# Single-residue changes in a minibinder against a Gcp-like domain-containing protein

The target was a Gcp-like domain-containing protein from Verrucomicrobiota.

Target sequence: MQKTLVIDSSLGTTQVGLGFGMEGDCLTSETPTLESLFQLIDSLLQTHALSLDRLGAIVYCEGPGSTLGIRIACMAIRTWKMLFPTLKIYSYRNLECAWEAMGQPNATLYSPHNQNTLNRLQKIDGRFAWSVIEKATLAVNDSAYFVGPRNDLFSQYCPYSLQALMPFLQDSLMTEKQLCDIDAFVPLLS

Starting binder sequence: MNKALYAPLKKFRDKVRDAFEKGDLSLETLDNLYDELVDIYRDAKKDGVSEDEIFDIFDEVFDQ

Predicted structure:
């Protein structure tokens, strides 16, 4: 069974995981993605006596979130896909995975978008719906959860750790990417 | 100015392709390639190229 490398640089830290199915070993760094990404990957691969050419897939978080962190990861993944053309590349979105892991069917998840706006994720009629909303018009209810640092707008928070989220990365949450499609997700403006 | 970034990125892409063709895919080779990519990024930033433009040129070169 070939291994899957997971990269999530979307929400303030660089997290990498190496999985055997739904279980995996994860490393995290607060150092910016440009400096830390390959060091974390190298450490995981060496610990498991693996090389990139033995991976079956790379899964990356396409966001939304830190555009710099996500796009650094995309640059590296595009380079590695060219080196290892048989690699399968998949992406997922951070709040969709968090939503599944939280197990609250009526939850609305929020994350930072910019200074005045938030990303919002809802599941409506069995499908995820993304939007960008203004903080000034936010109406928070008891089903609203924030992914990020504590703030005055929210009373409920959803933790975000790749170690906890990897078991919930199911085929239904992932999108296969060709080389030209490896990029960051930017939600539609409402 | 922005066209100046095309040459180093095309050379980098060609190094990646050469490493694949030669089968030189060790972790040391991957580390060296990543470090070169980082150096290209940092040099472009020093020259005043925006992050968005660096990524756009990279994507264009690697899509070719």
């Amino acid at each position: 069974m070939q291994k899957t490398l997971v990269i999530d640089s979307s929400l303030g830290t660089t997290q990498v995981g190496l999985g055997f199915g739904m279980e995996g070993d994860c490393l995290t760094s607060e150092t910016p993605t440009l400096e830390s990404l390959f060091q974390l990957i190298d450490s995981l691969l060496q610990t498991h006596a693996l090389s990139l050419d033995r991976l079956g897939a790379i899964v990356y978080c396409e966001g939304p979130g830190s555009t710099l962190g996500i796009r650094i990861a995309c640059m590296a993944i595009r380079t590695w896909k060219m080196l290892f053309p048989t690699l399968k590349i998949y992406s997922y979105r951070n709040l969709e995975c968090a939503w599944e892991a939280m197990g609250q069917p009526n939850a609305t998840l929020y994350s930072p978008h910019n200074q005045n706006t938030l990303n919002r994720l809802q599941k409506i009629d069995g499908r995820f719906a993304w939007s960008v909303i203004e903080k000034a018009t936010l109406a928070v209810n008891d089903s609203a959860y924030f992914v990020g640092p504590r703030n005055d707008l929210f009373s409920q928070y959803c933790p975000y750790s790749l170690q906890a989220l990897m078991p919930f990365l199911q085929d239904s949450l992932m999108t296969e990417k060709q080389l030209c499609d490896i990029d960051a997700f930017v939600p539609l403006l409402s | 100015m922005n066209k100046a970034l095309y040459a180093p990125l095309k050379k980098f892409r060609d190094k990646v392709r050469d490493a694949f063709e030669k089968g030189d895919l060790s972790l040391e080779t991957l580390d060296n390639l990543y470090d070169e990519l980082v150096d290209i990024y940092r040099d472009a930033k020093k020259d005043g190229v925006s992050e968005d433009e660096i990524f756009d040129i990279f994507d264009e070169v690697f899509d070719q």

All structures and shifts in binding described here were predicted by computation, and none was measured.

## Leu37Gln

With Leu37Gln, in helix 2, the candidate was expected to be a stronger binder than the starting design. Leucine had rested against target Met75. Glutamine kept that contact and added hydrogen bonds to the Met75 backbone and to target Thr79, which probably explained the gain. Elsewhere, binder Phe62 reached target Arg78, while binder Asp52 lost its salt bridge to target Arg71. This candidate became the working design.

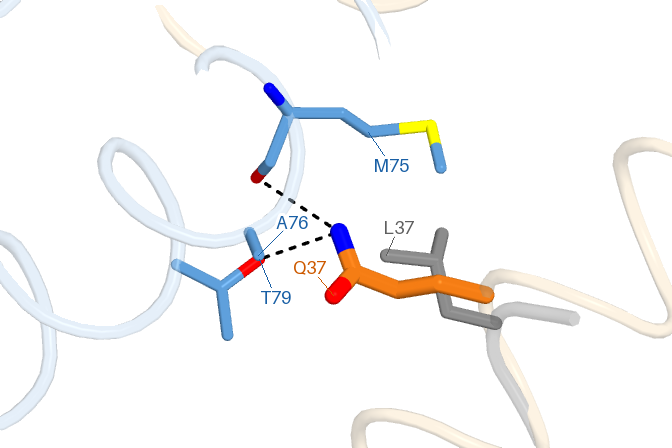
Leu37Gln, with the old side chain in gray, the new one in orange, and target Met75, Ala76 and Thr79 in blue. Only one of the repeated predictions is pictured each time, with dashes for its possible hydrogen bonds; a bond that most other predictions lack is treated as absent in the text.

## Gln37Asn

Gln37Asn, at the same position, was expected to make a much weaker binder than the working design. The candidate could not be placed reliably on the target. Asparagine retained the amide but was one carbon shorter, so it may have fallen short of glutamine's partners, target Met75 and Thr79. Gln37 stayed.

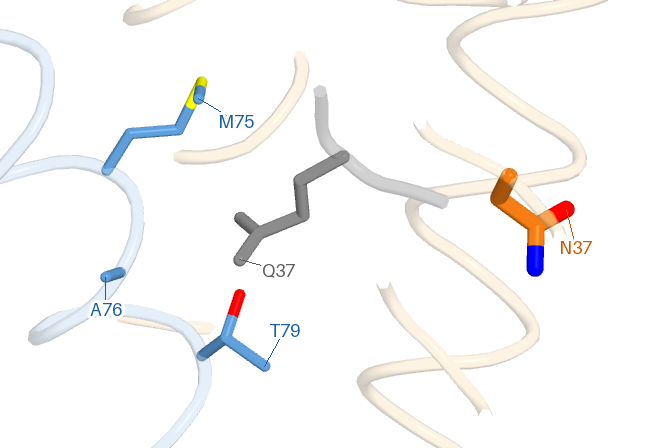
Gln37Asn laid onto the earlier design's pose, beside target Met75, Ala76 and Thr79.

## Leu25Met

Leu25Met, in the loop after helix 1, left predicted binding about the same. Leucine had touched target Phe84, and methionine reached both Phe84 and target Asp53. Extending a nonpolar side chain toward a charged residue apparently added little, and the working design kept Leu25.

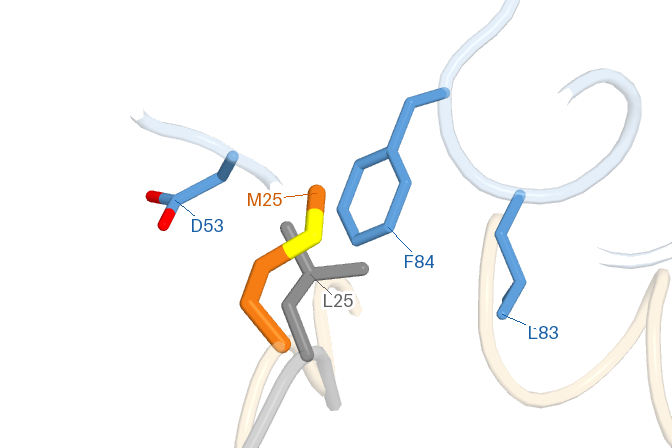
Leu25Met with target Asp53, Leu83 and Phe84.

## Phe55Met

A much weaker binder was expected from Phe55Met, in helix 3. The ring had lain against target Leu68, Arg71, Ile72 and Met75, whereas methionine met only Arg71 and Met75. Binder Arg13, Gln37 and Asp59 also lost packing contacts, although binder Asp52 regained its salt bridge. A flexible chain seemed a poor substitute for a broad ring on this largely hydrophobic patch, and the change was dropped.

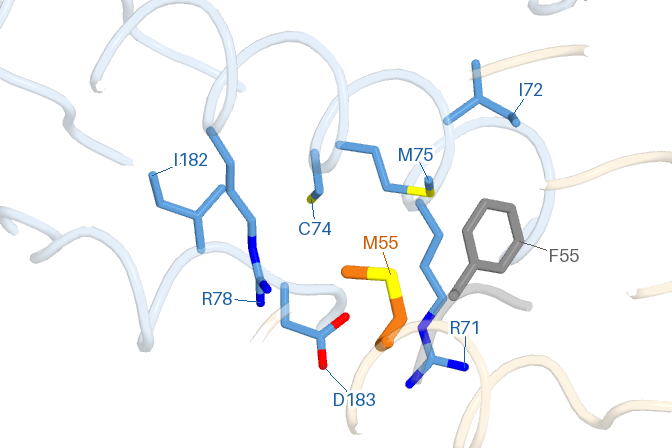
Phe55Met among target residues including Arg71, Ile72, Met75 and Arg78.

## Asp59Ile

The candidate carrying Asp59Ile, in helix 3, was expected to be a far weaker binder. Aspartate had formed salt bridges with target Arg71 and Arg78, despite lying near the like-charged target Asp183. The new binding arrangement was uncertain, but removing the charge that paired with both arginines was a plausible cause. Asp59 was retained.

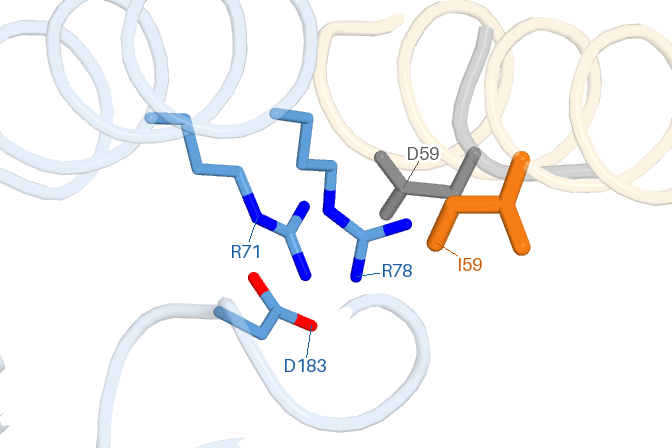
Asp59Ile with target Arg71, Arg78 and Asp183.

## Asp52Gln

Asp52Gln, early in helix 3, was expected to give a much weaker binder. Aspartate had only grazed target Arg71 in the working design, and the candidate yielded no dependable complex. So slight a contact did not explain the size of the loss, although the negative charge may have mattered near the arginine. The change was not adopted.

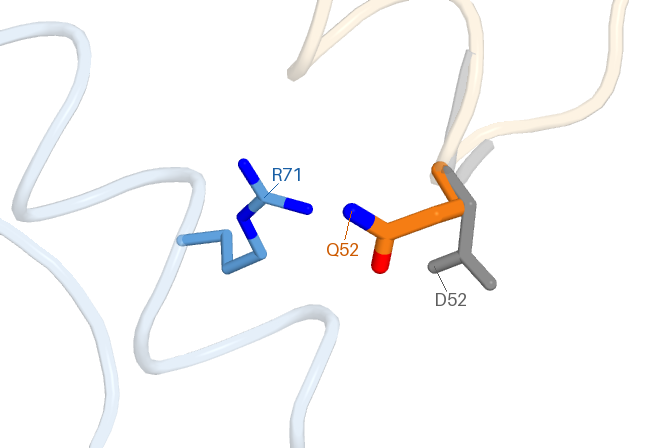
Asp52Gln laid onto the earlier design's pose, near target Arg71.

## Ala19Leu

A stronger binder was expected from Ala19Leu, in helix 1. Alanine and leucine each made only glancing contact with target Leu83, so the contacts did not account for the gain. Leu19 joined Gln37 in the working design.

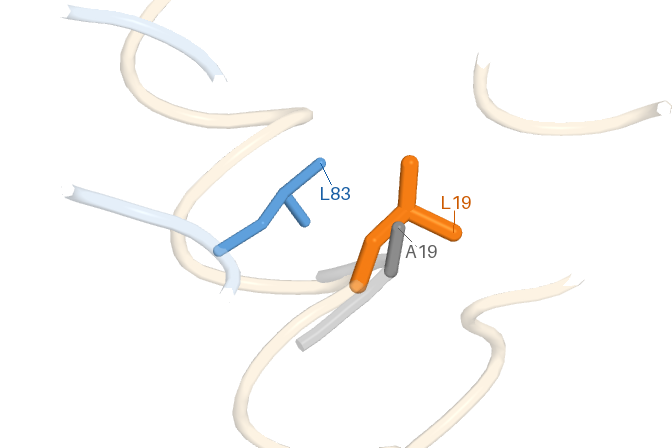
Ala19Leu beside target Leu83.

## Tyr34Met

With Tyr34Met, in helix 2, the candidate was expected to be a much weaker binder. Tyrosine had hydrogen-bonded to the backbone of target Leu34 and nestled against target Leu37, Phe38 and Ala76. The candidate's placement was unreliable, but methionine offered neither a ring nor a hydroxyl, a likely reason for the loss. Binder Tyr34 remained.

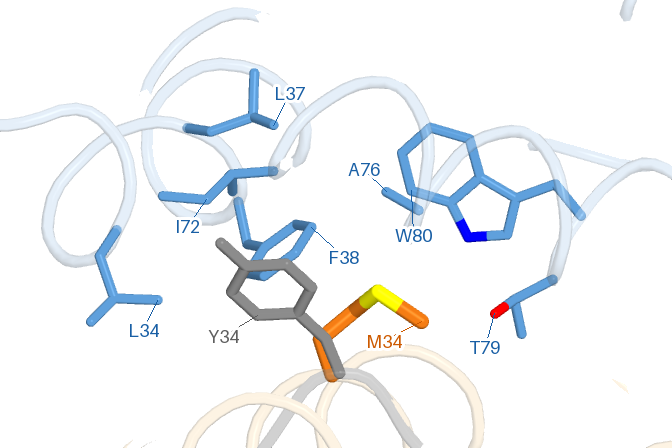
Tyr34Met among target residues including Leu34, Leu37, Phe38 and Ala76.

## Phe20Arg

Phe20Arg, in helix 1, was expected to make a stronger binder. Arginine preserved the ring's contacts with target Leu83 and Pro85 and added a hydrogen bond to the backbone of target Met82. Its long stem apparently supplied the packing while its tip engaged a backbone carbonyl. Arg20 was carried forward with Leu19 and Gln37.

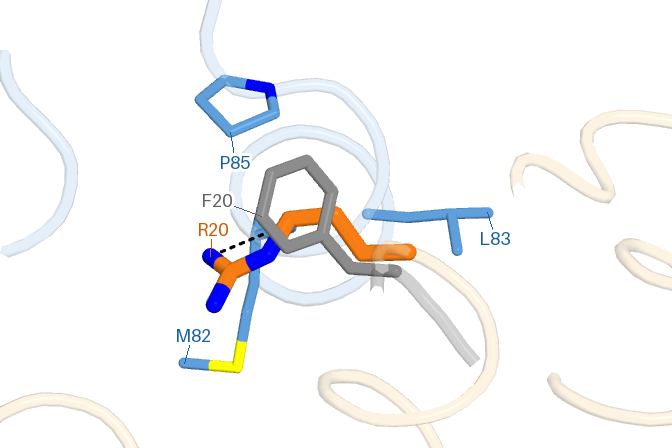
Phe20Arg with target Met82, Leu83 and Pro85.

## Tyr34Met in the presence of Arg20

Repeated on the updated working design, Tyr34Met was expected to give a weaker binder. Methionine touched target Phe38, Thr79 and Trp80, but gave up the hydrogen bond to target Leu34 and the contacts with target Leu37 and Ala76. Target Phe38 lost binder Leu30 and Asp31 as neighbors and gained binder Val38, while Asp31 approached the like-charged target Asp42. The new packing apparently did not make up for the tyrosine, which was kept.

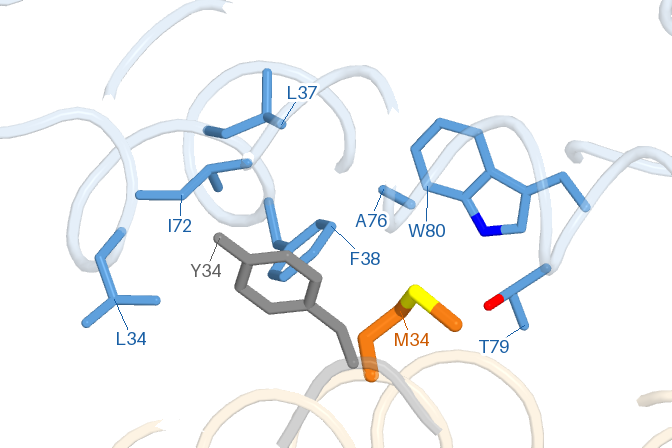
Tyr34Met among target residues including Leu34, Phe38, Thr79 and Trp80.

## Phe12Pro

The Phe12Pro candidate, altered in helix 1, was expected to be a far weaker binder. Phenylalanine had leaned on target Thr79, whereas proline made no lasting contact. Binder Val16 also lost Thr79, and binder Arg13 and Arg17 lost target Met82, suggesting that proline, which lacks a backbone NH, disturbed the helix. Added contacts by binder Tyr34 and Tyr41 did not compensate, and the change was discarded.

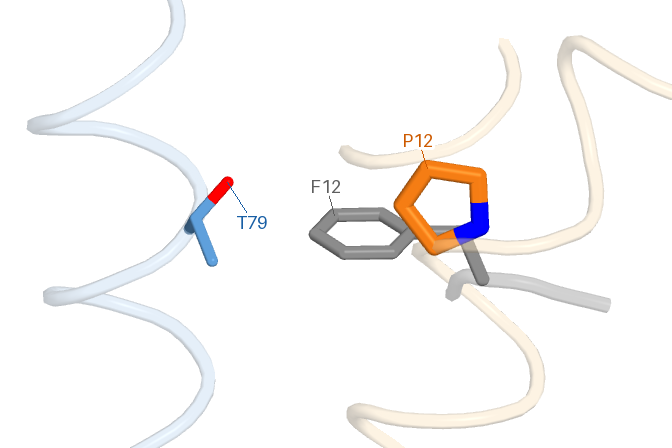
Phe12Pro beside target Thr79.

## Asp59Glu

Asp59Glu, in helix 3, was expected to give a binder of similar strength. Glutamate kept the salt bridge to target Arg71 and stayed near target Asp183. It still touched target Arg78, though without a salt bridge. Together with the isoleucine result, this suggested that negative charge mattered more here than exact length. The working design kept Asp59.

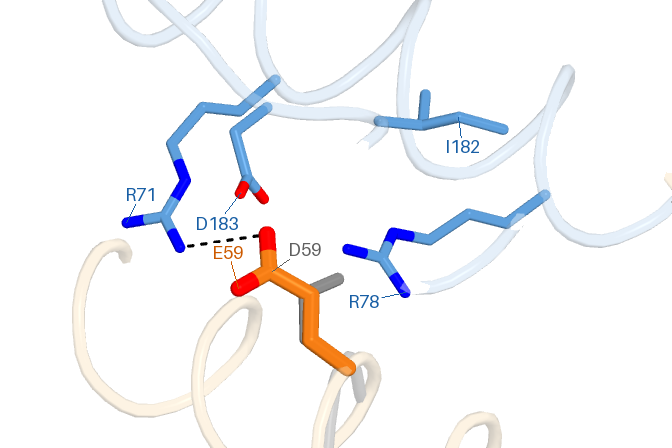
Asp59Glu with target Arg71, Arg78, Ile182 and Asp183.

## Leu33His

Leu33His, in helix 2, was expected to produce a much weaker binder. Leucine had only brushed target Thr79 and Leu83, and histidine held no consistent contact. Binder Tyr34 lost target Leu37, and binder Phe62 lost target Arg78. The more polar ring may have upset the binder's own packing and shifted these residues. Leu33 stayed.

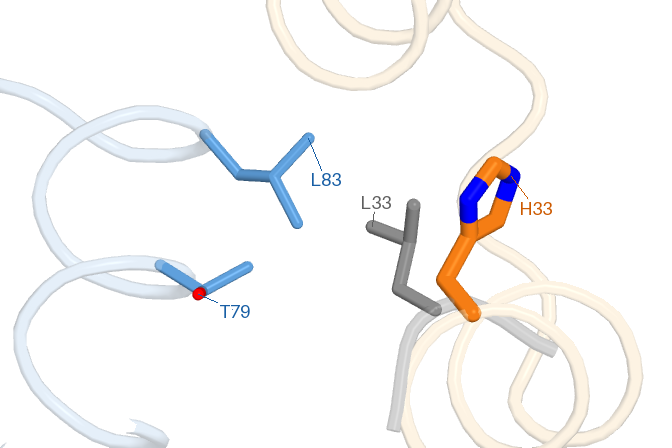
Leu33His near target Thr79 and Leu83.

## Leu27Pro

Predicted binding was essentially unchanged by Leu27Pro, at the start of helix 2. Leucine's contact with target Leu45 gave way to marginal ones with target Phe38 and Asp42, while binder Leu33 settled against target Leu83. Proline was perhaps tolerated because a helix's first turn has little need of a backbone NH. The change was not carried forward.

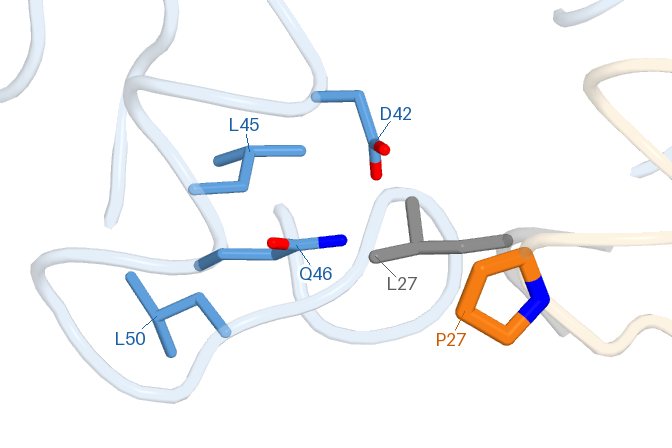
Leu27Pro with target Asp42, Leu45, Gln46 and Leu50.

## Asp31Asn

With Asp31Asn, in helix 2, the candidate was expected to be neither a stronger nor a weaker binder. Both side chains lay against target Phe38, a contact that apparently did not depend on charge. Asp31 was retained.

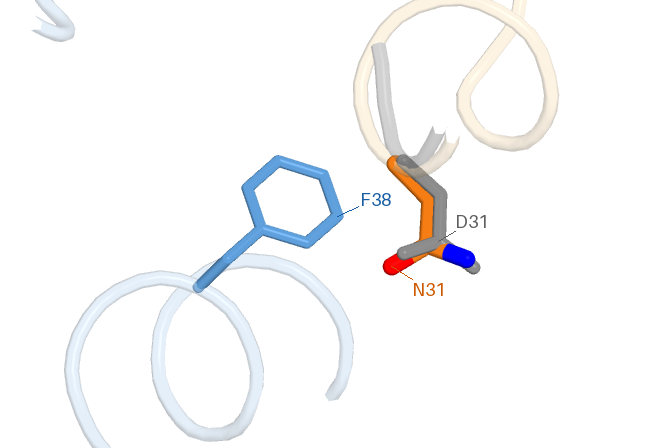
Asp31Asn beside target Phe38.

## Ala19Leu + Phe20Arg + Leu37Gln

The best design overall carried Ala19Leu + Phe20Arg + Leu37Gln and was expected to be a much stronger binder than the starting design. Its interface was modelled with confidence. Binder Gln37 still hydrogen-bonded to target Thr79, though no longer to the target Met75 backbone, and binder Asp52 formed a salt bridge with target Arg71.

Final binder sequence: MNKALYAPLKKFRDKVRDLREKGDLSLETLDNLYDEQVDIYRDAKKDGVSEDEIFDIFDEVFDQ

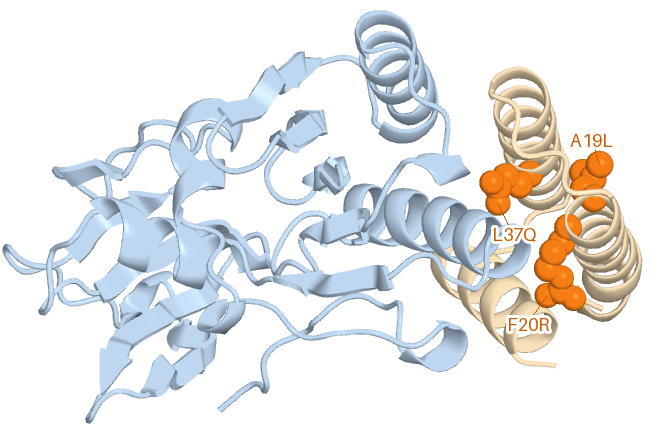
The final complex, with the target in pale blue, the binder in pale orange and the side chains changed by Ala19Leu + Phe20Arg + Leu37Gln as orange spheres.

The predictions favored long side chains that combined packing with hydrogen bonding: glutamine at binder position 37, facing target Met75 and Thr79, and arginine at 20, reaching the target Met82 backbone. They preferred aromatic binder residues at Tyr34, against target Leu34 and Phe38, and at Phe55, against target Leu68, Ile72 and Met75. Opposite target Arg71 and Arg78, they favored acidic residues at binder positions 52 and 59, with aspartate or glutamate serving at 59. Binder Asp56 and Asp63 also formed salt bridges there but were not varied. Leucine was preferred at binder positions 19 and 33 despite little direct contact, while positions 25, 27 and 31 tolerated the changes tried.

The predictions argued against shortening binder Gln37, replacing the rings at 34 or 55 with methionine, removing the charge at 52 or 59, and placing histidine at 33 or proline at 12.